# Reading a minibinder's interface with a DUF6795 protein

An arginine on a loop of the target stands out beside a patch of valines and proline, with acidic side chains around the rim. This mix of charged and oily surface belongs to a DUF6795 domain-containing protein from Gammaproteobacteria, and its partner here is a helical minibinder of 64 residues. All structures and binding outcomes below are computational estimates, and none has been measured.

Target sequence: MSIFDTGKVCTFSNISGVILKDGQPVSNATVTRTTSYQKKKTDKTTTNEEGYFEMPALFERSVMSLLPQEFVVGQLIVVTVNGEDHTIWDGVKRKKEENSEARGKPLIVTCDISDELHVIEVDGQPFVTKCNWDVVPDIVDKGF

Starting binder: NAEKEYQEKKAAFVAKYPESLAEVEKSFSEGGGTIAQKLILKMDQSELISYFRFYDAYRKYIKQ

Predicted complex (target, then binder):
């Protein structure tokens, strides 16, 4: 293992899926993702005719990630439709591994912008979101 | 040491969100759960990040 492989962390896993409005695909919507770990970083994509989007996994290197300190990455996704912004994902990644948001499975979501935000907790990681994916959530009474 | 880190994260949280401190500290004693979920549903991302940095430092401190 080289020192350059040490301290590499996943700040947002590859995420793909479908954006809906009232159960109907939303084409040509802008999907803006922001991660907050060491600095804010932003990337964007658009949905296709089926409402599908995909964004790559993001990684950063930090020597601090090797220390017994908290790992807290802010994760934000905003979907813009006809000039209106809809937050669909406002969460905190607390595990360094790729796909920890989905217990190691690919993160494949269905998000309806007309839904209310809800909390899904996975391995002590809270996601305030309009999205759903194939994961067994944490038991609420156990907390973070 | 864990106490110093806890006081630092608390100070950082209070500097940004002084009006939220009492409710946030109450959520810590209950260790997440339903009360914490209701609280985090209302937070923007900046507050949520600060909350978890403060919470994690609190957890380390009380384990001593």
């Amino acid at each position: 293992m080289s020192i350059f492989d040490t301290g590499k962390v996943c700040t947002f896993s590859n995420i793909s899926g479908v954006i809906l409005k009232d159960g109907q695909p939303v084409s040509n919507a802008t999907v803006t993702r922001t991660t907050s770990y060491q600095k804010k970083k932003t990337d964007k994509t658009t949905t296709n005719e089926e409402g599908y989007f995909e964004m790559p996994a993001l990684f950063e290197r930090s020597v601090m990630s090797l220390l017994p300190q908290e790992f807290v990455v802010g994760q934000l996704i905003v979907v813009t439709v006809n000039g209106e912004d809809h937050t669909i994902w406002d969460g905190v990644k607390r595990k360094k591994e790729e796909n920890s948001e989905a217990r190691g499975k690919p993160l494949i979501v269905t998000c309806d912008i007309s839904d209310e935000l809800h909390v899904i907790e996975v391995d002590g990681q809270p996601f305030v979101t309009k999205c759903n994916w194939d994961v067994v959530p944490d038991i609420v009474d156990k907390g973070f | 040491n864990a106490e110093k880190e806890y006081q630092e994260k608390k100070a950082a949280f209070v500097a940004k969100y002084p009006e939220s401190l009492a409710e946030v500290e109450k959520s810590f004693s209950e260790g997440g759960g339903t009360i914490a979920q209701k609280l985090i549903l209302k937070m923007d991302q900046s507050e949520l990040i600060s909350y978890f940095r403060f919470y994690d430092a609190y957890r380390k401190y009380i384990k001593q």

In the starting model, the binder's helix 3 lays Gln37, Ile40 and Leu41 against the target's stretch from Leu117 to Pro126. Helix 4 brings Gln45 to the target's Gly74 and Gln75, Leu48 and Phe52 to its Val92, and Asp56 to that arginine, Arg94. Each trial makes one substitution in the running best and is compared with it.

## Where helices 3 and 4 meet the target

The first trial changes the binder's Asp56 to Phe, and computed binding goes down sharply. The aspartate, on helix 4, forms a salt bridge with the target's Arg94 and rests against its Glu70. The variant has no reliable pose, but a likely cause is that a bulky, neutral ring cannot supply that charge pairing.

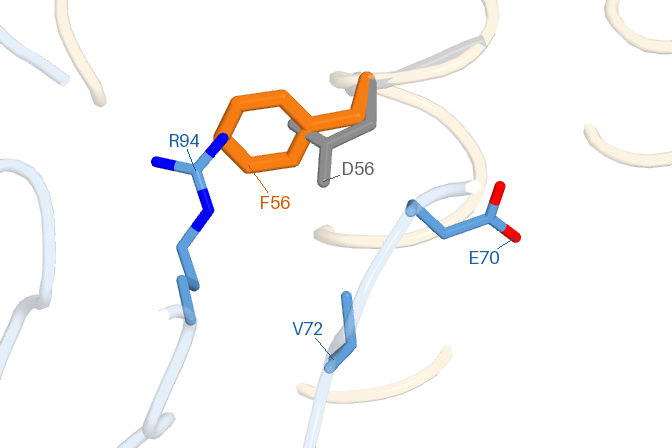
Asp56 to Phe is overlaid on the earlier pose, with the old side chain gray, the new one orange, and the target's Glu70, Val72 and Arg94 blue. Dashes in these pictures mark polar contacts in a single prediction; the description keeps to bonds found in a majority of the models.

On the binder's helix 3, Gly33 to Glu scores below the running best. The glycine only grazes the target's Val140 and Gly143, and the glutamate variant cannot be placed with confidence. Having no side chain may be what lets this part of the helix approach the target's loop.

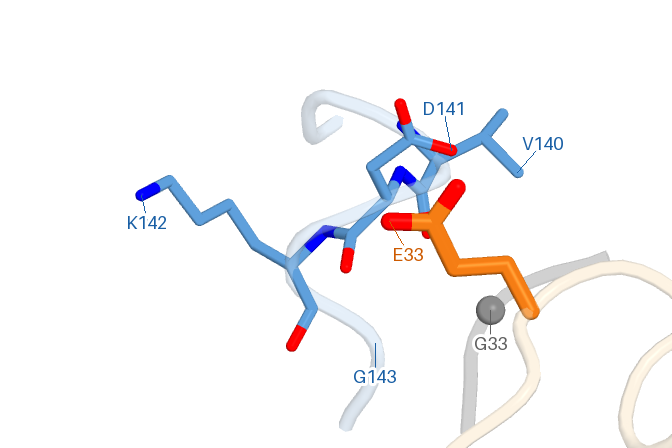
Gly33 to Glu is superimposed on the earlier pose beside the target's Val140, Asp141, Lys142 and Gly143.

Next door, changing the binder's Thr34 to Trp underperforms in silico. Threonine makes only glancing contact with the target's Val140 and Asp141. With tryptophan the binding arrangement is uncertain, perhaps because so large a ring is hard to accommodate at this edge.

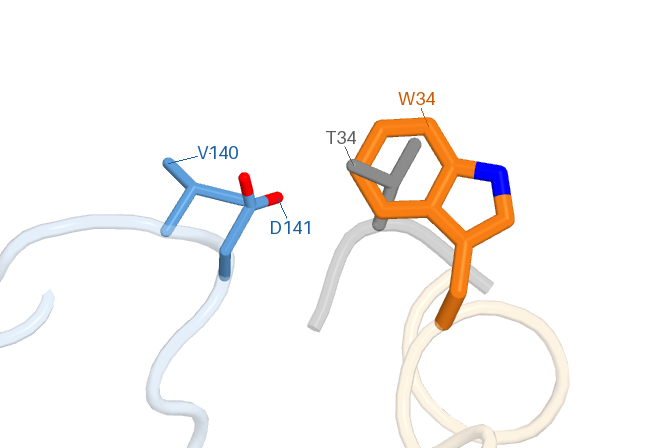
Thr34 to Trp is laid onto the earlier pose near the target's Val140 and Asp141.

With the binder's Phe52 to Tyr, computed binding goes down. This helix 4 phenylalanine sits among the target's Val72, Val92, Arg94, Pro126 and Phe144. Tyrosine adds just a hydroxyl, yet leaves no dependable pose. The largely nonpolar setting may offer that group too little room or no hydrogen-bond partner.

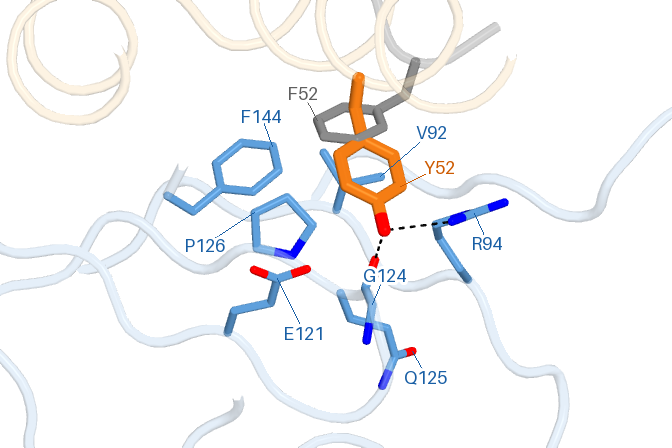
Phe52 to Tyr appears with target residues including Val92, Arg94, Pro126 and Phe144.

## Helix 3 and its flanking loops

Changing the binder's Glu30 to Pro outperforms the starting design in silico. Neither residue holds a lasting contact with the target from this loop, so contacts do not explain the gain. One possibility is that shedding a negative charge helps near an acidic part of the target. Pro30 is carried forward in the running best.

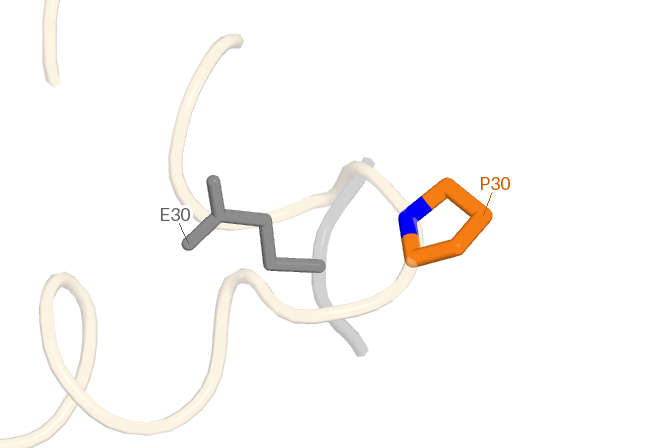
Glu30 to Pro is shown with the old binder laid onto the new pose and no target residue near enough to draw.

The next trial, Ile40 to Arg on the binder's helix 3, scores far below the running best. Isoleucine nestles against the target's Val119, Pro126 and Phe144, whereas the arginine variant finds no convincing placement. Burying a charge among these nonpolar groups would probably strip it of water with little in return.

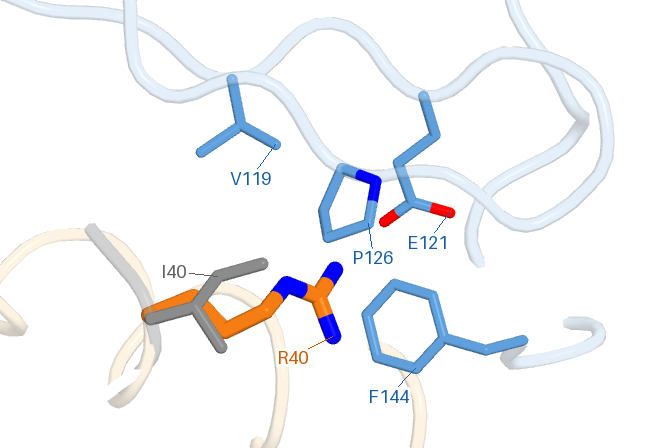
Ile40 to Arg is overlaid on the earlier pose with the target's Val119, Glu121, Pro126 and Phe144.

In the binder's loop between helices 3 and 4, Met43 to Ile sends computed binding steeply down. Methionine merely brushes the target's Asp90, and the variant's pose is unresolved, so the contacts say little about why. Isoleucine branches close to the backbone and might distort the turn between the helices.

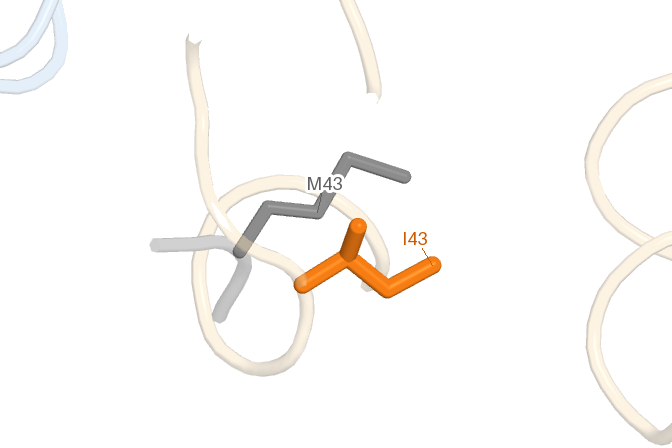
Met43 to Ile is superimposed on the earlier pose, with no target residue within drawing range.

Back on helix 3, the binder's Gly33 to Val underperforms by a wide margin in silico. In the running best, glycine skims the target's Val140, Asp141 and Gly143; with valine, no trustworthy complex emerges. Since both a charged and a nonpolar replacement lose ground, the constraint is probably space or backbone shape.

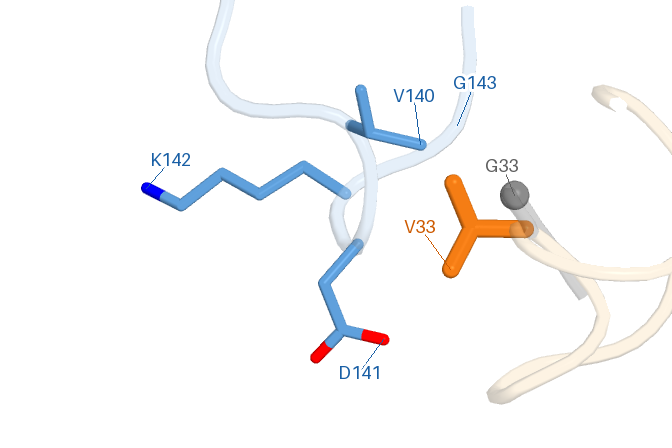
Gly33 to Val is laid onto the earlier pose beside the target's loop from Val140 to Gly143.

## Over the target's strands

Computed binding goes up when the binder's Phe52 changes to Leu. Leucine keeps the ring's contacts with the target's Val92, Arg94 and Pro126 while giving up Val72 and Phe144. Its neighbors adjust: the binder's Leu48 trades the target's Gly91 for Pro126, and the binder's Ile49 reaches the target's Val72 and Val92. Farther away, the binder's Ala36 leaves the target's Phe144, and the binder's Glu5 no longer sits near the like charge of the target's Glu70. A smaller nonpolar residue may let helix 4 settle more snugly. Leu52 joins Pro30 in the running best.

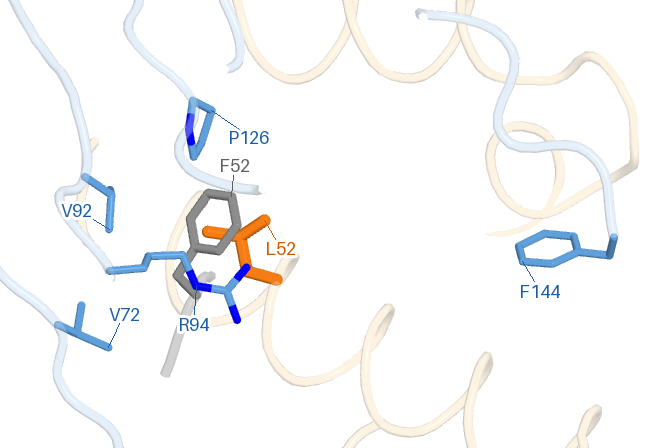
Phe52 to Leu is shown among the target's Val72, Val92, Arg94, Pro126 and Phe144.

Leu41 to Ala, on the binder's helix 3, scores far below this design. Leucine lies along the target's Leu117, His118 and Val119, while alanine scarcely reaches its Val119 and Val128. The binder's Ile49 also loses touch with the target's Val92. A methyl group seems too short to cover this surface.

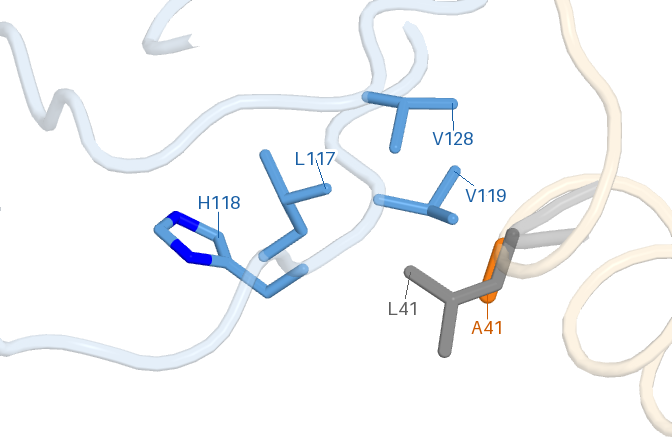
Leu41 to Ala faces the target's Leu117, His118, Val119 and Val128.

On helix 4, the binder's Gln45 to Arg greatly underperforms in silico. Glutamine rests on the target's Gly74 and hydrogen-bonds to its Asp90 and to the backbone of its Gln75 and Gly91. The variant cannot be positioned reliably. Although arginine could in principle pair with an aspartate, it is longer and lacks glutamine's accepting oxygen, so it probably fits this network poorly.

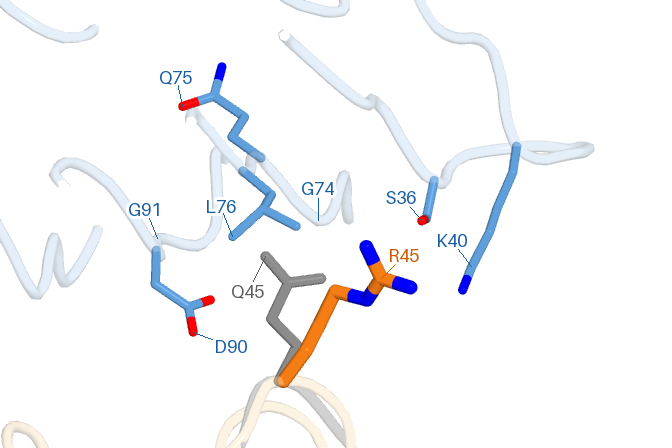
Gln45 to Arg is overlaid on the earlier pose with target residues including Gly74, Gln75, Asp90 and Gly91.

## Along helix 4

Changing the binder's Tyr55 to Arg drives computed binding up substantially. Tyrosine leans on the target's Phe144, whereas arginine forms a salt bridge with its Glu121. The new positive charge also comes close to the target's Arg94, but the attraction apparently outweighs that repulsion. Arg55 is kept in the running best alongside Pro30 and Leu52.

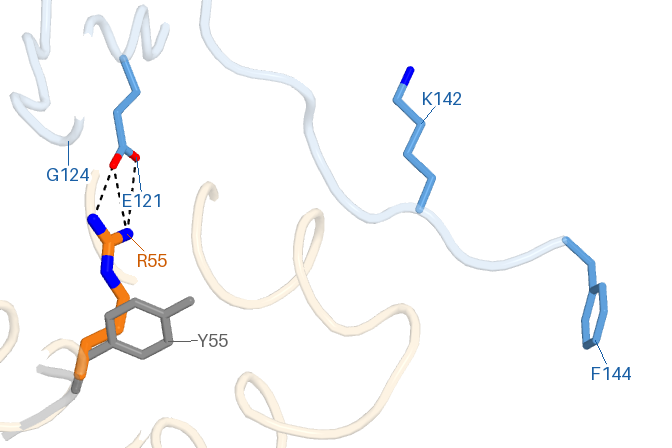
Tyr55 to Arg is drawn with the target's Glu121, Gly124, Lys142 and Phe144.

At the adjacent binder position, Asp56 to Glu scores far below the running best. Both acids form a salt bridge with the target's Arg94, but glutamate, longer by one methylene, also brings its charge near the target's Glu70. Together with the phenylalanine trial, this suggests that the position needs both a negative charge and a short reach.

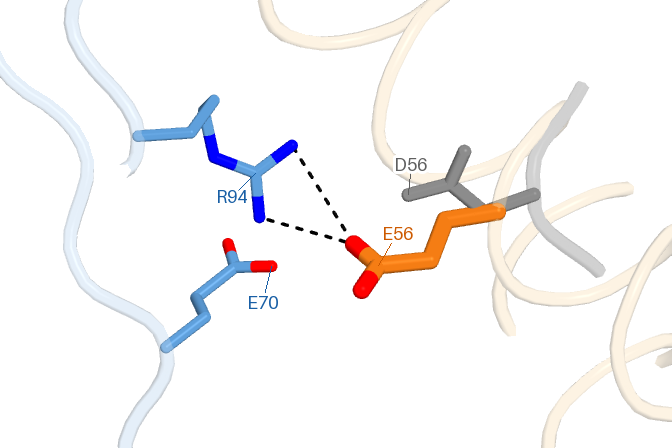
Asp56 to Glu appears beside the target's Glu70 and Arg94.

The binder's Gln45 to Thr underperforms in silico. Glutamine's hydrogen bonds to the target's Gln75, Asp90 and Gly91 give way to a faint contact with Asp90. Threonine is polar too, but it appears too short to span the gap to these strands.

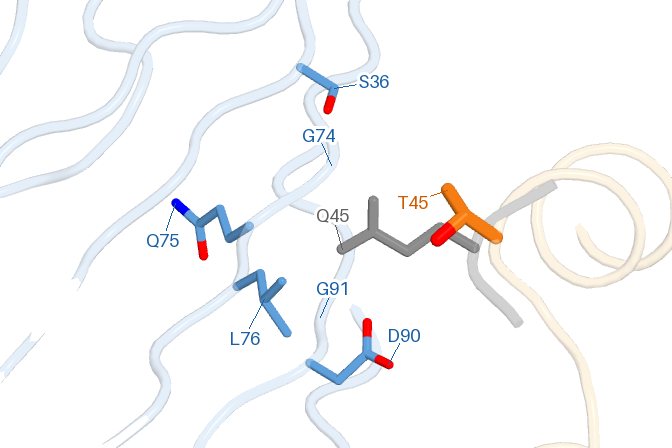
Gln45 to Thr is shown with the target's Ser36, Gly74, Gln75, Leu76, Asp90 and Gly91.

With the binder's Ile49 to Glu, computed binding goes down a long way. Isoleucine covers the target's Val72 and Val92; glutamate retains only Val72, and the pose shifts. On helix 3, the binder's Gln37 moves from the target's Val140 to Val128, and the binder's Ile40 leaves the target's Val119. Meanwhile, the binder's Leu41 exchanges the target's Leu117 for Asp90 and Val128. A charge set against the valines plausibly unsettles both helices.

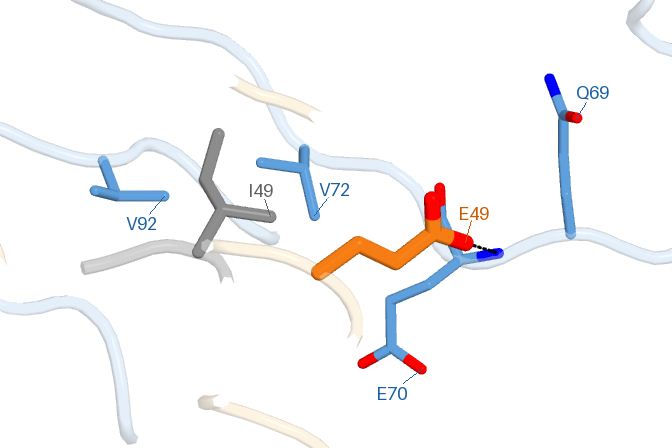
Ile49 to Glu is drawn with the target's Gln69, Glu70, Val72 and Val92.

## The rim of the site

In the binder's loop before helix 3, Pro30 to Lys scores about level with the running best. Proline lightly touches the target's Asp141, while lysine lies against its Phe144. The tie suggests that the earlier gain here owes more to removing glutamate than to proline's rigidity. Pro30 stays.

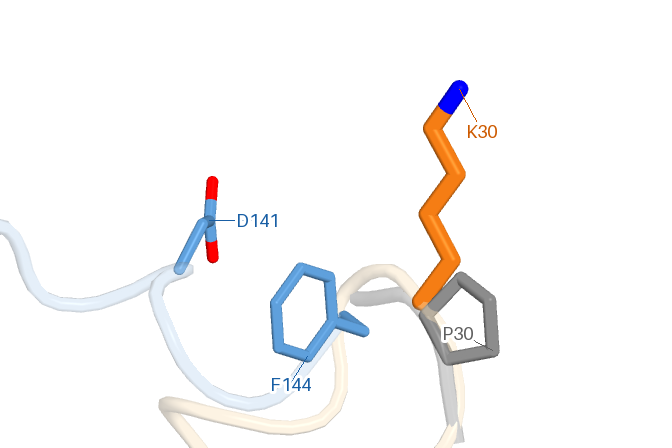
Pro30 to Lys appears near the target's Asp141 and Phe144.

Changing the binder's Arg55 to Pro underperforms heavily in silico. Arginine's salt bridge to the target's Glu121 is no longer possible, and the variant has no well-defined pose. Proline also lacks the backbone hydrogen that a helix uses for bonding, so it may disrupt helix 4.

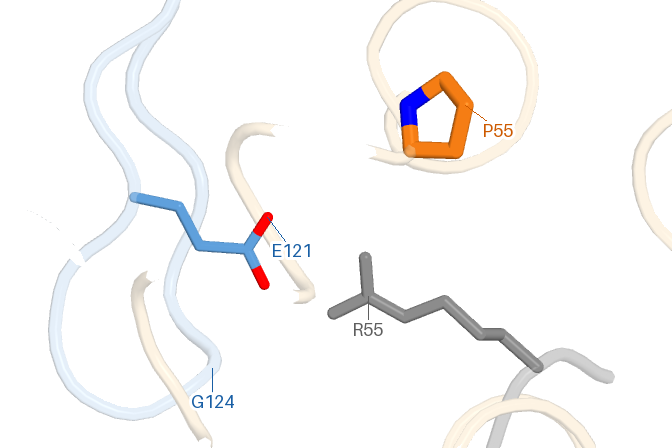
Arg55 to Pro is laid onto the earlier pose by the target's Glu121 and Gly124.

## The whole interface

The best design overall combines Glu30 to Pro, Phe52 to Leu and Tyr55 to Arg. It scores far above the starting design, and its interface is predicted with confidence.

Final binder: NAEKEYQEKKAAFVAKYPESLAEVEKSFSPGGGTIAQKLILKMDQSELISYLRFRDAYRKYIKQ

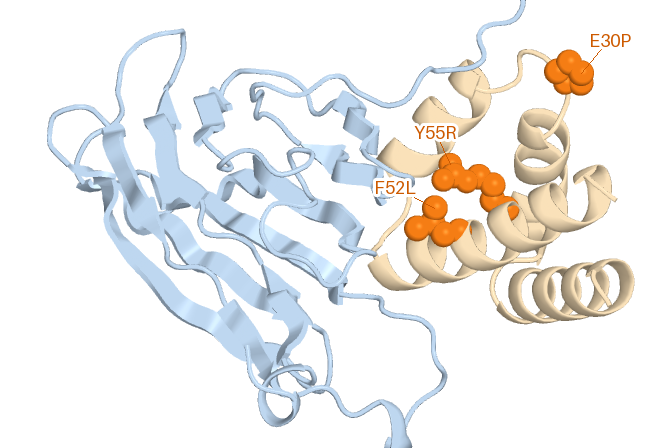
The final complex shows the target in pale blue and the binder in pale orange, with side chains that differ from the start as orange spheres.

The predictions favor a nonpolar center. The binder's Ile40 and Leu41 cover the target's surface around Val119, while its Leu48, Ile49 and Leu52 cover the target's Val72, Val92 and Pro126. Leucine is preferred to either aromatic residue tested at binder position 52. Arginine at 40, alanine at 41 and glutamate at 49 all lower computed binding sharply.

Around that center, the predictions favor polar side chains of a particular reach: the binder's Gln45 for the target's strand backbones and Asp90, its Arg55 for the target's Glu121, and its Asp56 for the target's Arg94. Even a conservative substitution can be costly when it moves a charge toward a like charge.

At the edges, they favor keeping the binder's Met43 and its Gly33, whose backbone hydrogen-bonds to that of the target's Asp141 in the final model. Either proline or lysine serves at binder position 30. The choices to avoid are glutamate at 30, a side chain at 33, a bulky ring at 34 and proline at 55.